# Designing an antibody Fv against a receiver domain

The target is the Cyclic-phosphate processing Receiver domain-containing protein, possibly just one domain of it: MIMGYQLFLDDIRYPSKYYSTEMVLCRSYDEAVKYVEEHGIPEFISFDHDLGDTSDNEKTGYSFAKFLIDYMIDNGISTEFKYNIHSSNPVGADNIDSYLKAGFKYLRENM

The starting binder is an antibody Fv: VH: QVQLQESGPGLVKPSETLSLTCTVSGSLKNVARLHWVRQPPGKGLEGLGVIGLFGETYYNSALMSRVTISKDNSKSQVSLKMSSLTAADTAVYYCARQKSGNRIAVWGQGTTVTVSS VL: DIQMTQSPSSLSASLGDRVTISCSASQGISGDLNWYQQKPDGTVKLLIYYASRLQSGVPSRFSGSGSGTDYTLTISSLQPEDIATYYCQQSDNDVVTFGGGTKLEIK

Co-folded model of the target and the binder:
């Protein structure tokens, strides 16, 4: 049995604006982390960067991208997930994309 | 079970550079993030810095001019170098492995460094 | 920078007591708060991560709670092996910051 899901990370927007499929909506870094720890790596993720976190240790979509690669390393997961970045923050989007590409390359070469 | 072992000199002179090594059992390639933490006698724990999966480093801002962390995957080793030592750098030095969720789950036993003439 | 303040700095309690240790952040944090036990021999062990999640192998008498600026570690029934110093910790852009510690002694 294969069980998968698609995750949409955004503090304000809704997945129906971008996608016709049903998606799990996470409104924060914390929600997304908890969901992955309970349900595993989704088969698709759509990232925002700016999540409205006003704390001094601000958590962003980039923070979540780093968490996902760490989670895959820790759990021996080498199956890559597909993703899109729907953020209007170009620096944040580039950071997420570059990190995930580097993480996937690392997994292919070392796992 | 990943295990960590710190090694280096126990006694170092002021103004010199401290060099410590953390040896990781198994493969360092499976360790996403590794920290150096110290504890001066009778005081609390102080984070020095962290090295990530791709060799990226982040340092304690109070110490960043004096601290360098590097890793060698082929030797399964992470190194700490700290320049311009003073007596205030006398401490037990730990290496520690971070796991996902920002948890520092595996700690070395620590190595004592005394800075004294 | 965020300062982590632990209270009390030291605590003496009887076997079987419920013990509570507090950790306060100078500003709100995202729940990325961990608790560690340091035995008298210097050995450090993770107890609680993400404020309330119990690390594998840690006895169930340990629990954590809190959000925002205020966090608590609780030992429901104090045991002799719980003699240690306890530290809270948060991360700021991957560099860790620890509280000042709480030394726990058994009376």
């Amino acid at each position: 049995m294969i069980m998968g899901y698609q995750l949409f990370l955004d503090d304000i927007r809704y997945p129906s604006k971008y996608y016709s499929t049903e998606m799990v909506l996470c409104r924060s870094y914390d929600e997304a982390v908890k969901y992955v720890e309970e349900h595993g790596i989704p088969e698709f993720i759509s990232f925002d960067h700016d999540l409205g976190d006003t704390s001094d240790n601000e958590k962003t979509g980039y923070s979540f991208a780093k968490f996902l690669i760490d989670y895959m390393i820790d759990n021996g997961i080498s199956t890559e997930f597909k993703y899109n970045i729907h953020s209007s923050n170009p620096v944040g989007a580039d950071n997420i994309d570059s990190y995930l590409k580097a993480g996937f390359k690392y997994l292919r070469e070392n796992m | 079970q990943v295990q960590l072992q710190e090694s280096g000199p126990g006694l170092v002179k002021p103004s010199e550079t401290l060099s410590l090594t953390c040896t990781v059992s198994g493969s360092l390639k499976n360790v996403a993030r590794l920290h150096w933490v110290r504890q001066p006698p009778g005081k609390g724990l102080e984070g020095l810095g962290v090295i990530g999966l791709f060799g990226e480093t982040y340092y304690n801002s109070a110490l960043m001019s004096r601290v360098t962390i590097s890793k060698d995957n082929s030797k399964s080793q992470v190194s700490l170098k700290m320049s311009s030592l003073t007596a205030a750098d006398t401490a037990v030095y730990y290496c520690a492995r971070q796991k996902s969720g920002n948890r520092i789950a595996v700690w070395g036993q620590g190595t004592t460094v005394t800075v004294s003439s | 920078d965020i300062q982590m303040t632990q209270s009390p700095s030291s605590l003496s309690a009887s076997l079987g007591d419920r013990v509570t240790i507090s950790c306060s952040a100078s500003q709100g944090i995202s729940g990325d708060l961990n608790w560690y036990q340091q035995k008298p021999d210097g050995t450090v062990k993770l107890l609680i991560y993400y404020a309330s999640r119990l690390q594998s192998g840690v006895p169930s008498r340990f629990s954590g709670s809190g959000s925002g600026t205020d966090y608590t570690l609780t030992i429901s029934s104090l045991q002799p092996e719980d003699i240690a110093t306890y530290y809270c910790q948060q991360s700021d852009n991957d560099v860790v910051t620890f509280g000042g510690g709480t030394k726990l002694e058994i009376k």

Binder residues are marked VH or VL, and numbering runs sequentially along each chain, without an antibody numbering scheme. All structures and effects described here come from computation, and none has been measured in an experiment.

The site is mostly helical. In the starting model, VH covers the target helices that carry Phe67 to Asp74 and Tyr99 to Asn110, a surface that mixes acidic, aromatic and aliphatic side chains. VL reaches the target loop from Asp56 to Lys59, as well as Lys34, Glu37 and Lys66. Each mutant is compared with the parent sequence, meaning the best design up to that point.

## 1. VH Ala32Gly

VH Ala32, in CDR-H1, rests against target Asp70 and Ile73. With its methyl group removed, predicted binding is improved, and this mutant becomes the parent sequence.

The glycine only grazes target Tyr106, but contacts shift elsewhere. VL Ser30 and Tyr49 gain hydrogen bonds to the target's Asn57 backbone and Glu37, respectively, and VL Tyr50 meets target Tyr29. VH Lys29 and VL Ile2 lose contacts. The smaller, more flexible residue may let the whole Fv settle differently.

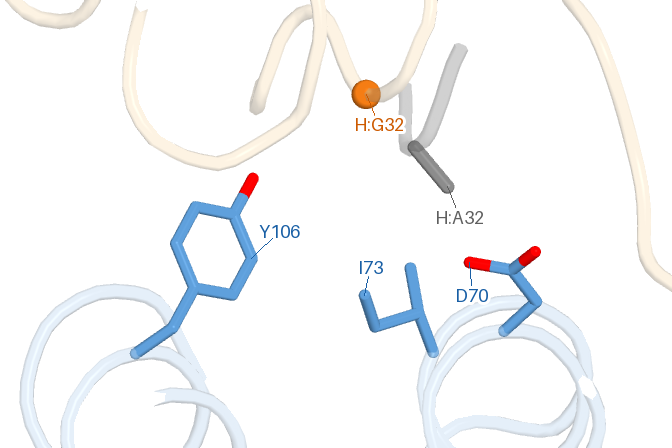
VH Ala32Gly beside target Asp70, Ile73 and Tyr106, with the old side chain in gray, the new residue in orange and target residues in blue. Only one of the repeated predictions is pictured each time, with dashes for its possible hydrogen bonds; some don't hold up in repeat predictions, and the text doesn't count them.

## 2. VH Ser100Arg

In CDR-H3, VH Ser100 touches target Phe67, Asp70 and Tyr71 and hydrogen-bonds to Asp74. Predicted affinity increases with arginine, and the change is carried forward.

The arginine keeps that packing and the backbone hydrogen bond to target Asp74, while adding salt bridges to Glu37 and Asp74. A long cationic side chain probably suits this spot because it can lie along the rings and reach both acids. Elsewhere, hydrogen bonds form from the VH Gly32 backbone to target Tyr106 and from VL Tyr50 to target Asp30, while VL Tyr49 loses its bond to target Glu37.

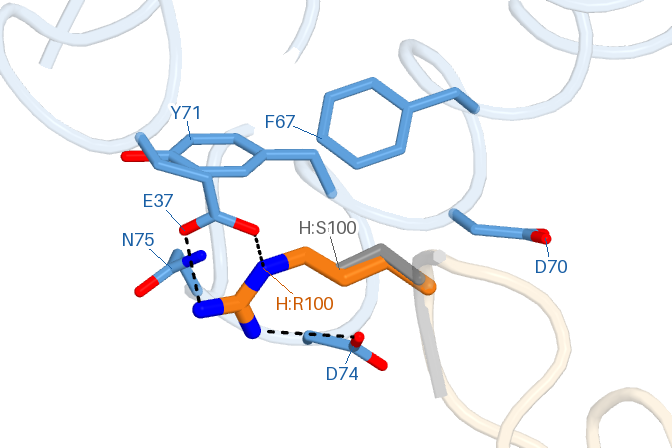
VH Ser100Arg with target Glu37, Phe67, Asp70, Tyr71 and Asp74.

## 3. VH Gly101Leu

The next CDR-H3 residue, VH Gly101, makes only glancing contact with target Phe67. The modelled interface improves with leucine, which joins the parent sequence.

The new side chain lies against target Val33 and Phe67. The likely benefit is burial of a nonpolar patch that glycine cannot cover.

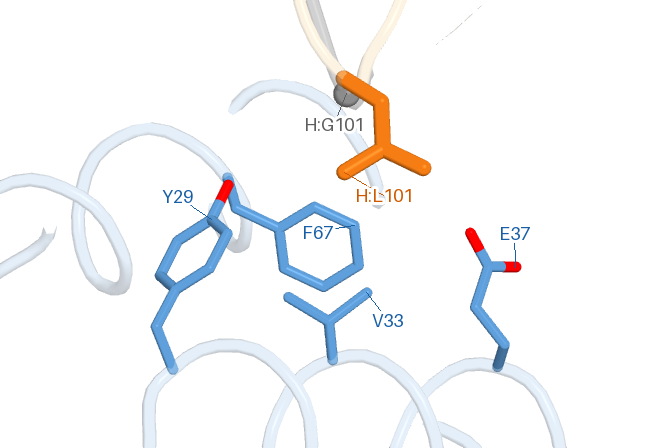
VH Gly101Leu with target Tyr29, Val33, Glu37 and Phe67.

## 4. VL Ser30Trp

VL Ser30, in CDR-L1, sits against target Lys59. Tryptophan is predicted to be harmful, so serine stays.

The indole contacts target Glu58 instead. A large hydrophobic ring may be a poor match for this charged loop.

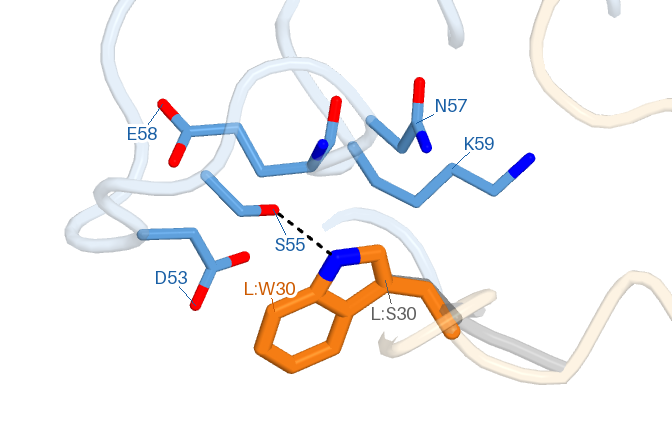
VL Ser30Trp with target Asn57, Glu58 and Lys59.

## 5. VL Gln27Arg

In the current parent sequence, VL Gln27 of CDR-L1 has no consistent contact with the target. Predicted binding is unchanged by arginine, and the change is not kept.

The arginine just brushes target Asn57. It forms no salt bridge, which may be why the added charge brings nothing.

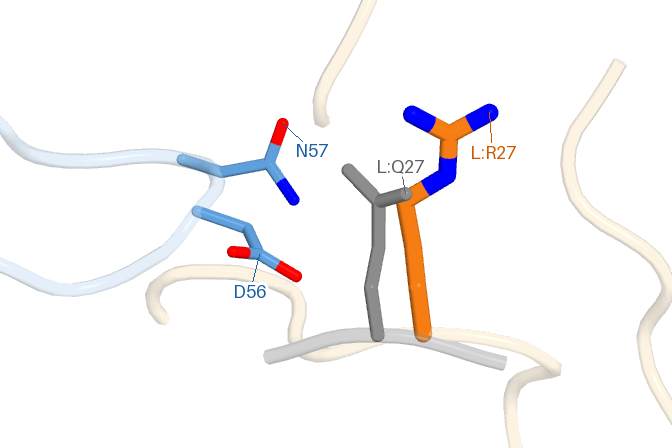
VL Gln27Arg with target Asp56 and Asn57.

## 6. VL Ser91Arg

VL Ser91, in CDR-L3, also lacks a regular target partner in the parent sequence. The arginine mutant comes out behind in the prediction and is dropped.

Its positive charge lands close to target Lys66. Repulsion is the likely cost, and a new salt bridge between VH Arg103 and target Asp74 apparently does not make up for it.

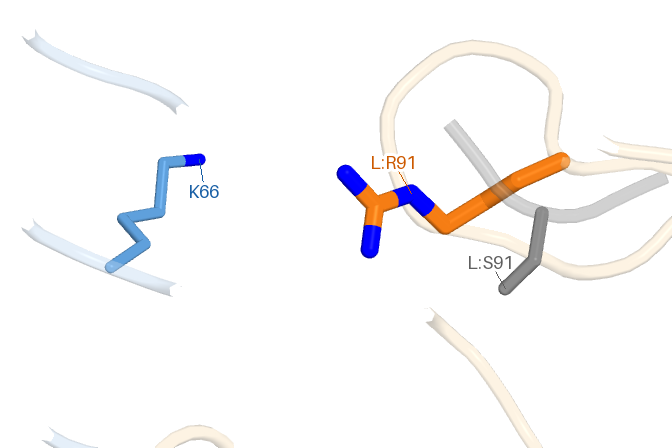
VL Ser91Arg with target Lys66.

## 7. VH Phe54Asp

The ring of VH Phe54, in CDR-H2, lies across target Tyr99, Ala102, Gly103 and Tyr106. With aspartate, predicted binding is greatly reduced, and phenylalanine is retained.

The mutant cannot be placed reliably on the target, so its contacts are unknown. The target's small alanine and glycine probably leave a shallow nonpolar hollow between the tyrosines, which a short carboxylate would fill poorly and enter only at the cost of shedding water.

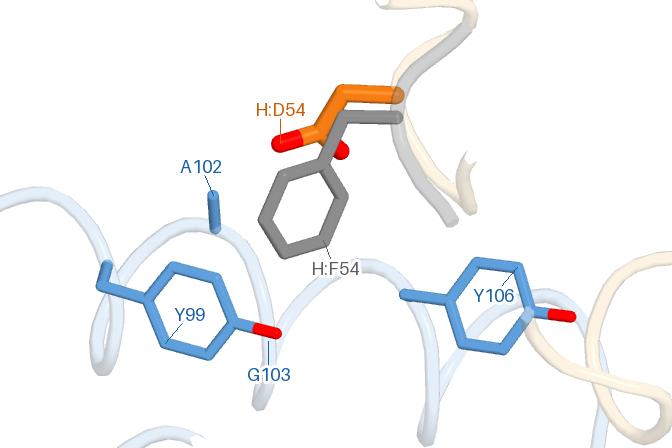
VH Phe54Asp, laid onto the pose of the parent sequence, with target Tyr99, Ala102, Gly103 and Tyr106.

## 8. VH Arg33Phe

VH Arg33, in CDR-H1, rests on target Asp70, forms a salt bridge with it and hydrogen-bonds to target Tyr99. Predicted affinity decreases sharply with phenylalanine, so the parent sequence stands.

The modelling gives no trustworthy arrangement for this complex. A phenyl ring can supply neither the charge nor the hydrogen bond, which suggests that these polar interactions help anchor the Fv.

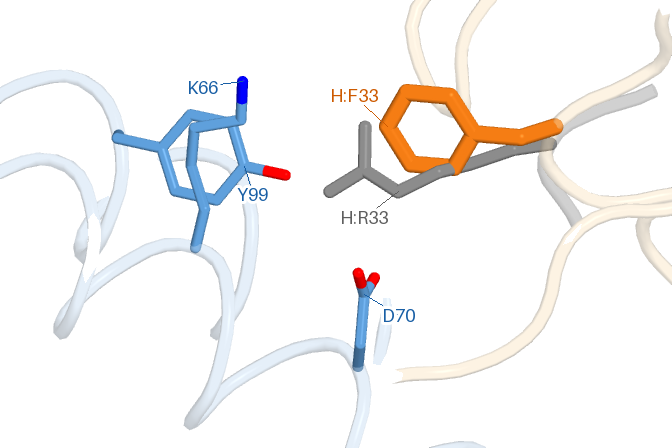
VH Arg33Phe with target Lys66, Asp70 and Tyr99.

## 9. VH Phe54Ile

Here a branched aliphatic side chain replaces the VH Phe54 ring that covers target Tyr99, Ala102, Gly103 and Tyr106. The modelled interface deteriorates severely, and the change is discarded.

Isoleucine reaches only target Ala102. VH Arg100 loses its salt bridge to target Glu37 and VH Arg33 comes near the like-charged target Lys66, although VH Arg97 gains a bridge to target Asp74. Hydrophobicity alone seems insufficient, and the ring's breadth and flatness probably matter.

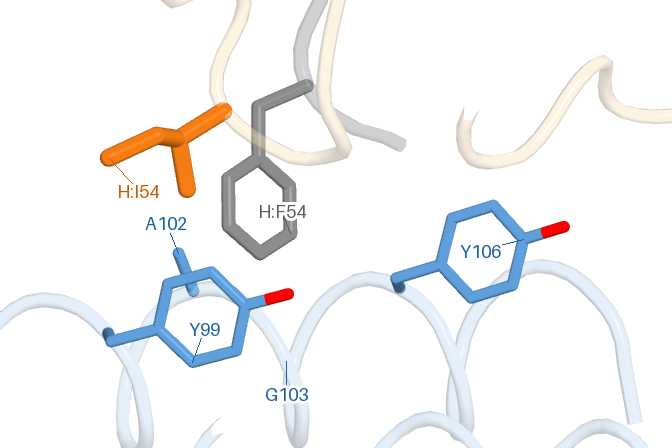
VH Phe54Ile with target Tyr99, Ala102, Gly103 and Tyr106.

## 10. VL Asp92His

VL Asp92 lies in CDR-L3 and makes no lasting contact with the target. Histidine is predicted to be harmless but no help, so aspartate remains.

The histidine does not engage the target either, which plausibly explains why losing the negative charge matters so little.

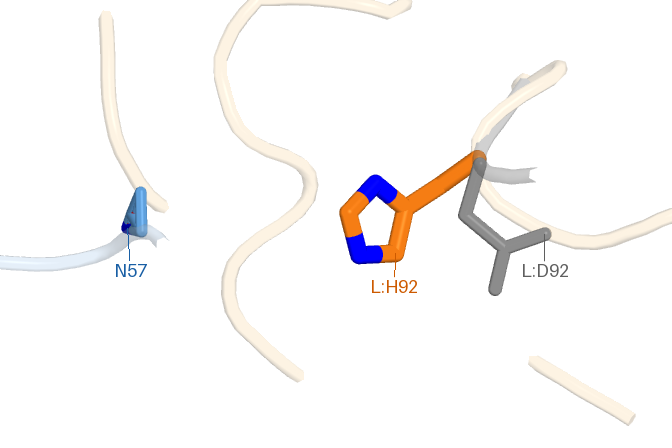
VL Asp92His with target Asn57.

## 11. VH Leu53Met

VH Leu53, in CDR-H2, nestles against target Ile73 and Tyr106. Predicted binding is reduced with methionine, and leucine is kept.

Methionine holds both contacts and also reaches target Ile69. However, the backbone hydrogen bond from VH Gly32 to target Tyr106 disappears, as does the salt bridge from VH Arg100 to target Glu37. The longer side chain may gain its local contact by disturbing the wider fit.

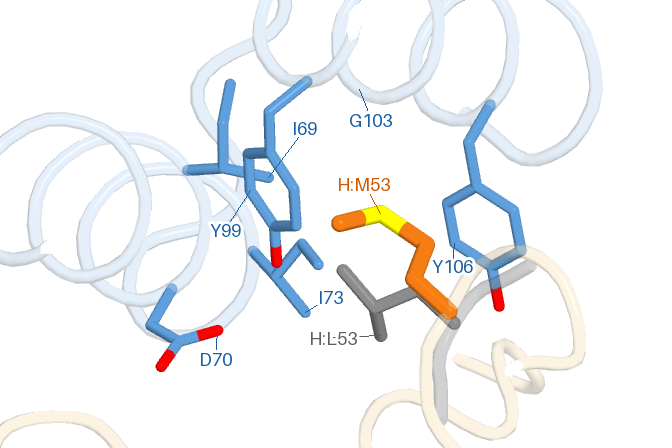
VH Leu53Met with target Ile69, Ile73 and Tyr106.

## 12. VL Tyr50Phe

In CDR-L2, VL Tyr50 leans on target Tyr29 and Asp30 and hydrogen-bonds to the latter. Removing its hydroxyl group is predicted to be harmful, so tyrosine stays.

The ring still meets target Tyr29 but no longer engages Asp30, making the lost hydrogen bond the simplest explanation. Farther away, VH Phe54 loses contact with target Tyr106, and VL Ser30 gains contact with target Asn57.

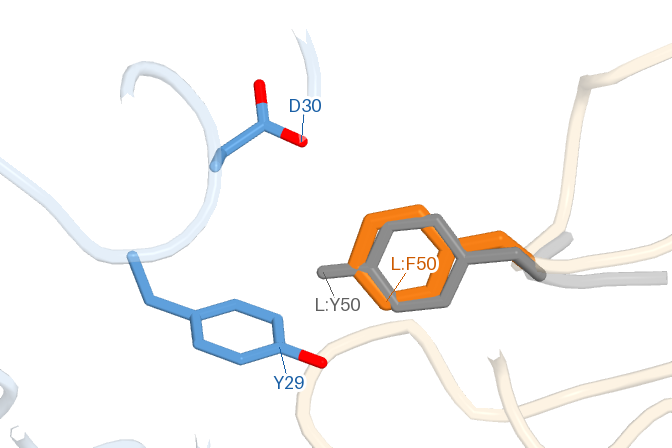
VL Tyr50Phe with target Tyr29 and Asp30.

## 13. VL Gly28Asn

VL Gly28, in CDR-L1, has no persistent partner on the target. The asparagine mutant comes out about level in the prediction and is not adopted.

The asparagine hydrogen-bonds to the backbone of target Ser55 and touches Asp56. VL Ser67 also reaches target Asp56, and VH Asn73 bonds to target Asn110. These additions bring no evident benefit, perhaps because exposed polar groups interact about as well with water.

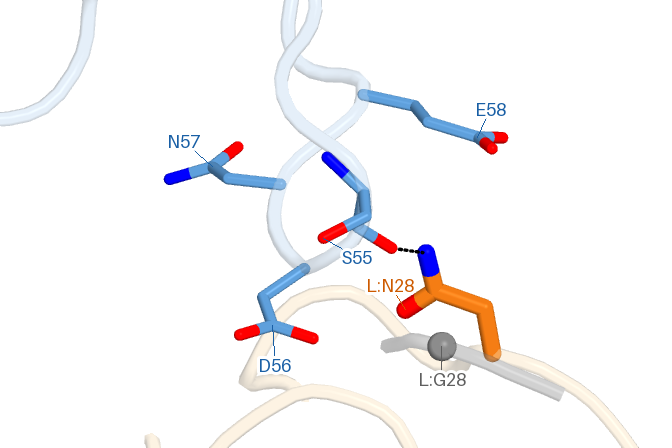
VL Gly28Asn with target Ser55, Asp56, Asn57 and Glu58.

## 14. VL Asp92Glu

This change lengthens VL Asp92, which does not consistently touch the target, while keeping its charge. Predicted affinity stays about the same, and the parent sequence is retained.

Both the glutamate and VL Ser30 now touch target Asn57, but contact with this loop residue appears to be worth little.

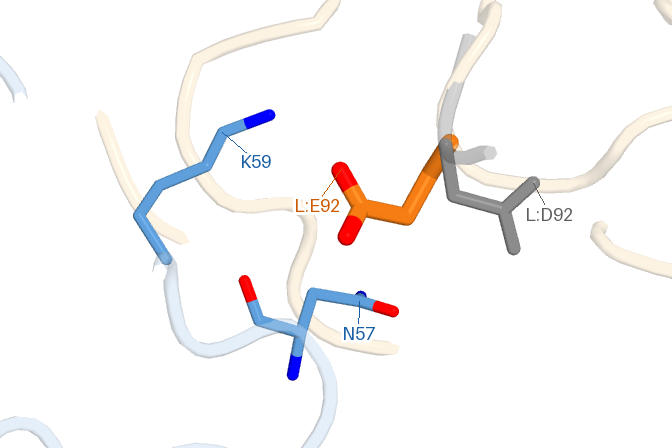
VL Asp92Glu with target Asn57 and Lys59.

## 15. VH Leu53Lys

Lysine takes the place of VH Leu53, which contacts target Ile73 and Tyr106. The mutant comes out far behind in the prediction and is set aside.

The lysine lies along target Ile69, Ile73 and Tyr106, forms a salt bridge with Asp70 and hydrogen-bonds to Tyr99. VH Arg33 loses those same polar interactions, and VH Gly32 loses its bond to target Tyr106. The lysine thus seems to displace an existing anchor. New contacts from VH Arg97 to target Asp74, and from VL Gly28 and Ser30 to target Asn57, do not compensate.

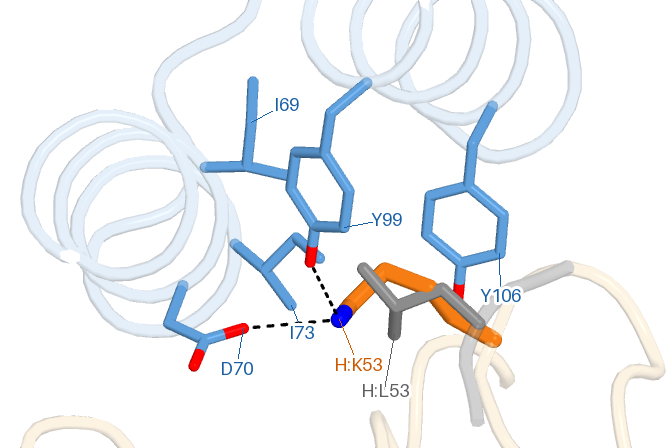
VH Leu53Lys with target Ile69, Asp70, Ile73, Tyr99 and Tyr106.

## 16. VH Phe54Tyr

This change adds a hydroxyl group to VH Phe54, the ring over target Tyr99, Ala102, Gly103 and Tyr106. Predicted affinity decreases, so phenylalanine remains.

Tyrosine keeps only target Tyr99 and Ala102, and VH Arg100 loses its salt bridge to target Glu37. The hydroxyl may push the ring out of position. The predicted penalty is smaller than for isoleucine or aspartate, consistent with a preference for a flat, nonpolar ring.

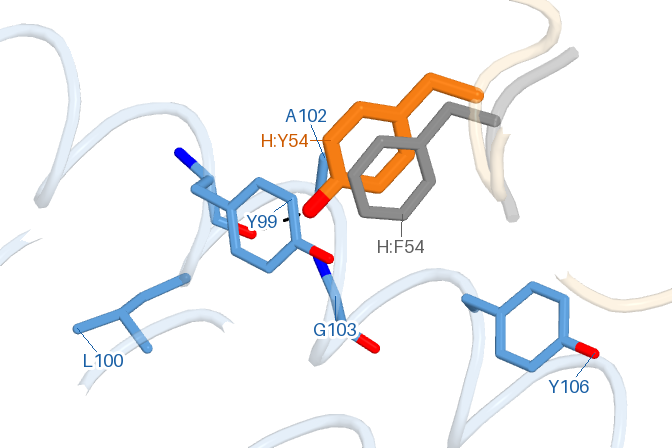
VH Phe54Tyr with target Tyr99, Ala102, Gly103 and Tyr106.

## 17. VL Asp92Asn

A neutral amide of similar size replaces VL Asp92, which has no regular target contact. Predicted binding is essentially unchanged, and the change is not carried forward.

The asparagine touches target Asn57. Since histidine, glutamate and asparagine all fare like aspartate, charge at this position appears unimportant.

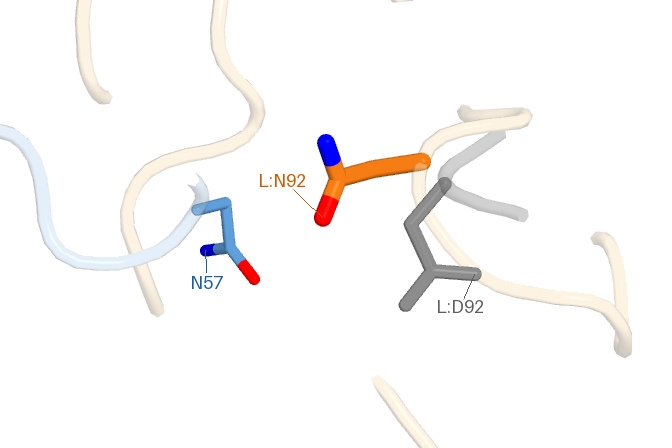
VL Asp92Asn with target Asn57.

## 18. VH Leu28His

VH Leu28, in CDR-H1, makes no sustained contact with the target. With histidine, the modelled interface neither improves nor deteriorates appreciably, and leucine stays.

The histidine also remains clear of the target, the likely reason for its lack of effect. VL Gly28 and Ser30 pick up hydrogen bonds to target Asp56 and Asn57, respectively, without apparent benefit.

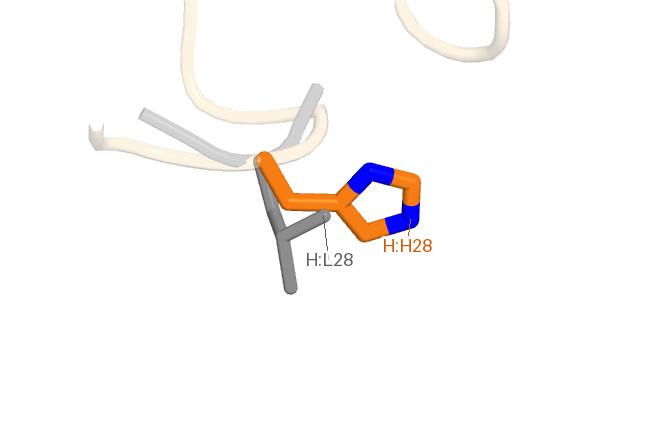
VH Leu28His, with no target residue near enough to be drawn.

## The final design

The best design is mutant 3, which carries VH Ala32Gly/Ser100Arg/Gly101Leu: VH: QVQLQESGPGLVKPSETLSLTCTVSGSLKNVGRLHWVRQPPGKGLEGLGVIGLFGETYYNSALMSRVTISKDNSKSQVSLKMSSLTAADTAVYYCARQKRLNRIAVWGQGTTVTVSS VL: DIQMTQSPSSLSASLGDRVTISCSASQGISGDLNWYQQKPDGTVKLLIYYASRLQSGVPSRFSGSGSGTDYTLTISSLQPEDIATYYCQQSDNDVVTFGGGTKLEIK

It comes out far ahead of the starting Fv in the prediction, and its interface is modelled with confidence.

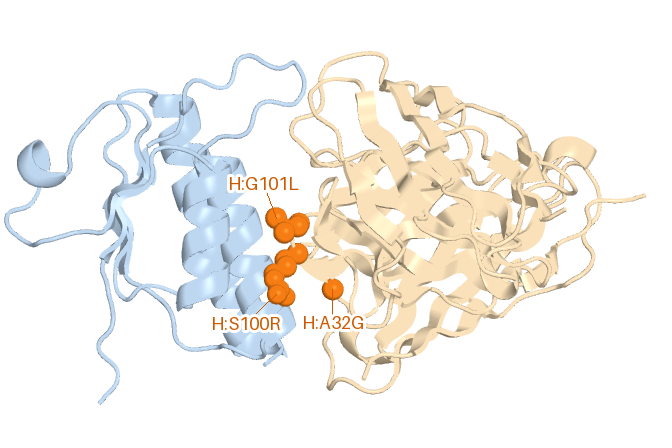
The whole final complex, with the target in pale blue, the binder in pale orange and VH Ala32Gly/Ser100Arg/Gly101Leu as orange spheres.

## What this target wants from a binder

The predictions favor an interface carried mainly by VH on the target's helices, with arginines facing the acids. VH Arg33 pairs with target Asp70 and bonds to Tyr99, while VH Arg100 bridges target Glu37 and Asp74.

Around these charges, they favor nonpolar side chains of particular shapes: phenylalanine at VH 54 between target Tyr99 and Tyr106, leucine at VH 53 against target Ile73 and Tyr106, and leucine at VH 101 over target Val33 and Phe67. Glycine is preferred to alanine at VH 32, and VL 50 does better with a tyrosine that can bond to target Asp30.

The predictions argue against substituting VH Phe54, even with tyrosine, and against removing VH Arg33 or competing for its partners. They also disfavor longer side chains at VH 53, a bulky ring at VL 30 and a positive charge at VL 91, near target Lys66. VH 28 and VL 27, 28 and 92 tolerate the changes tried, but extra contacts with the target loop from Ser55 to Asn57 bring no predicted gain in those mutants.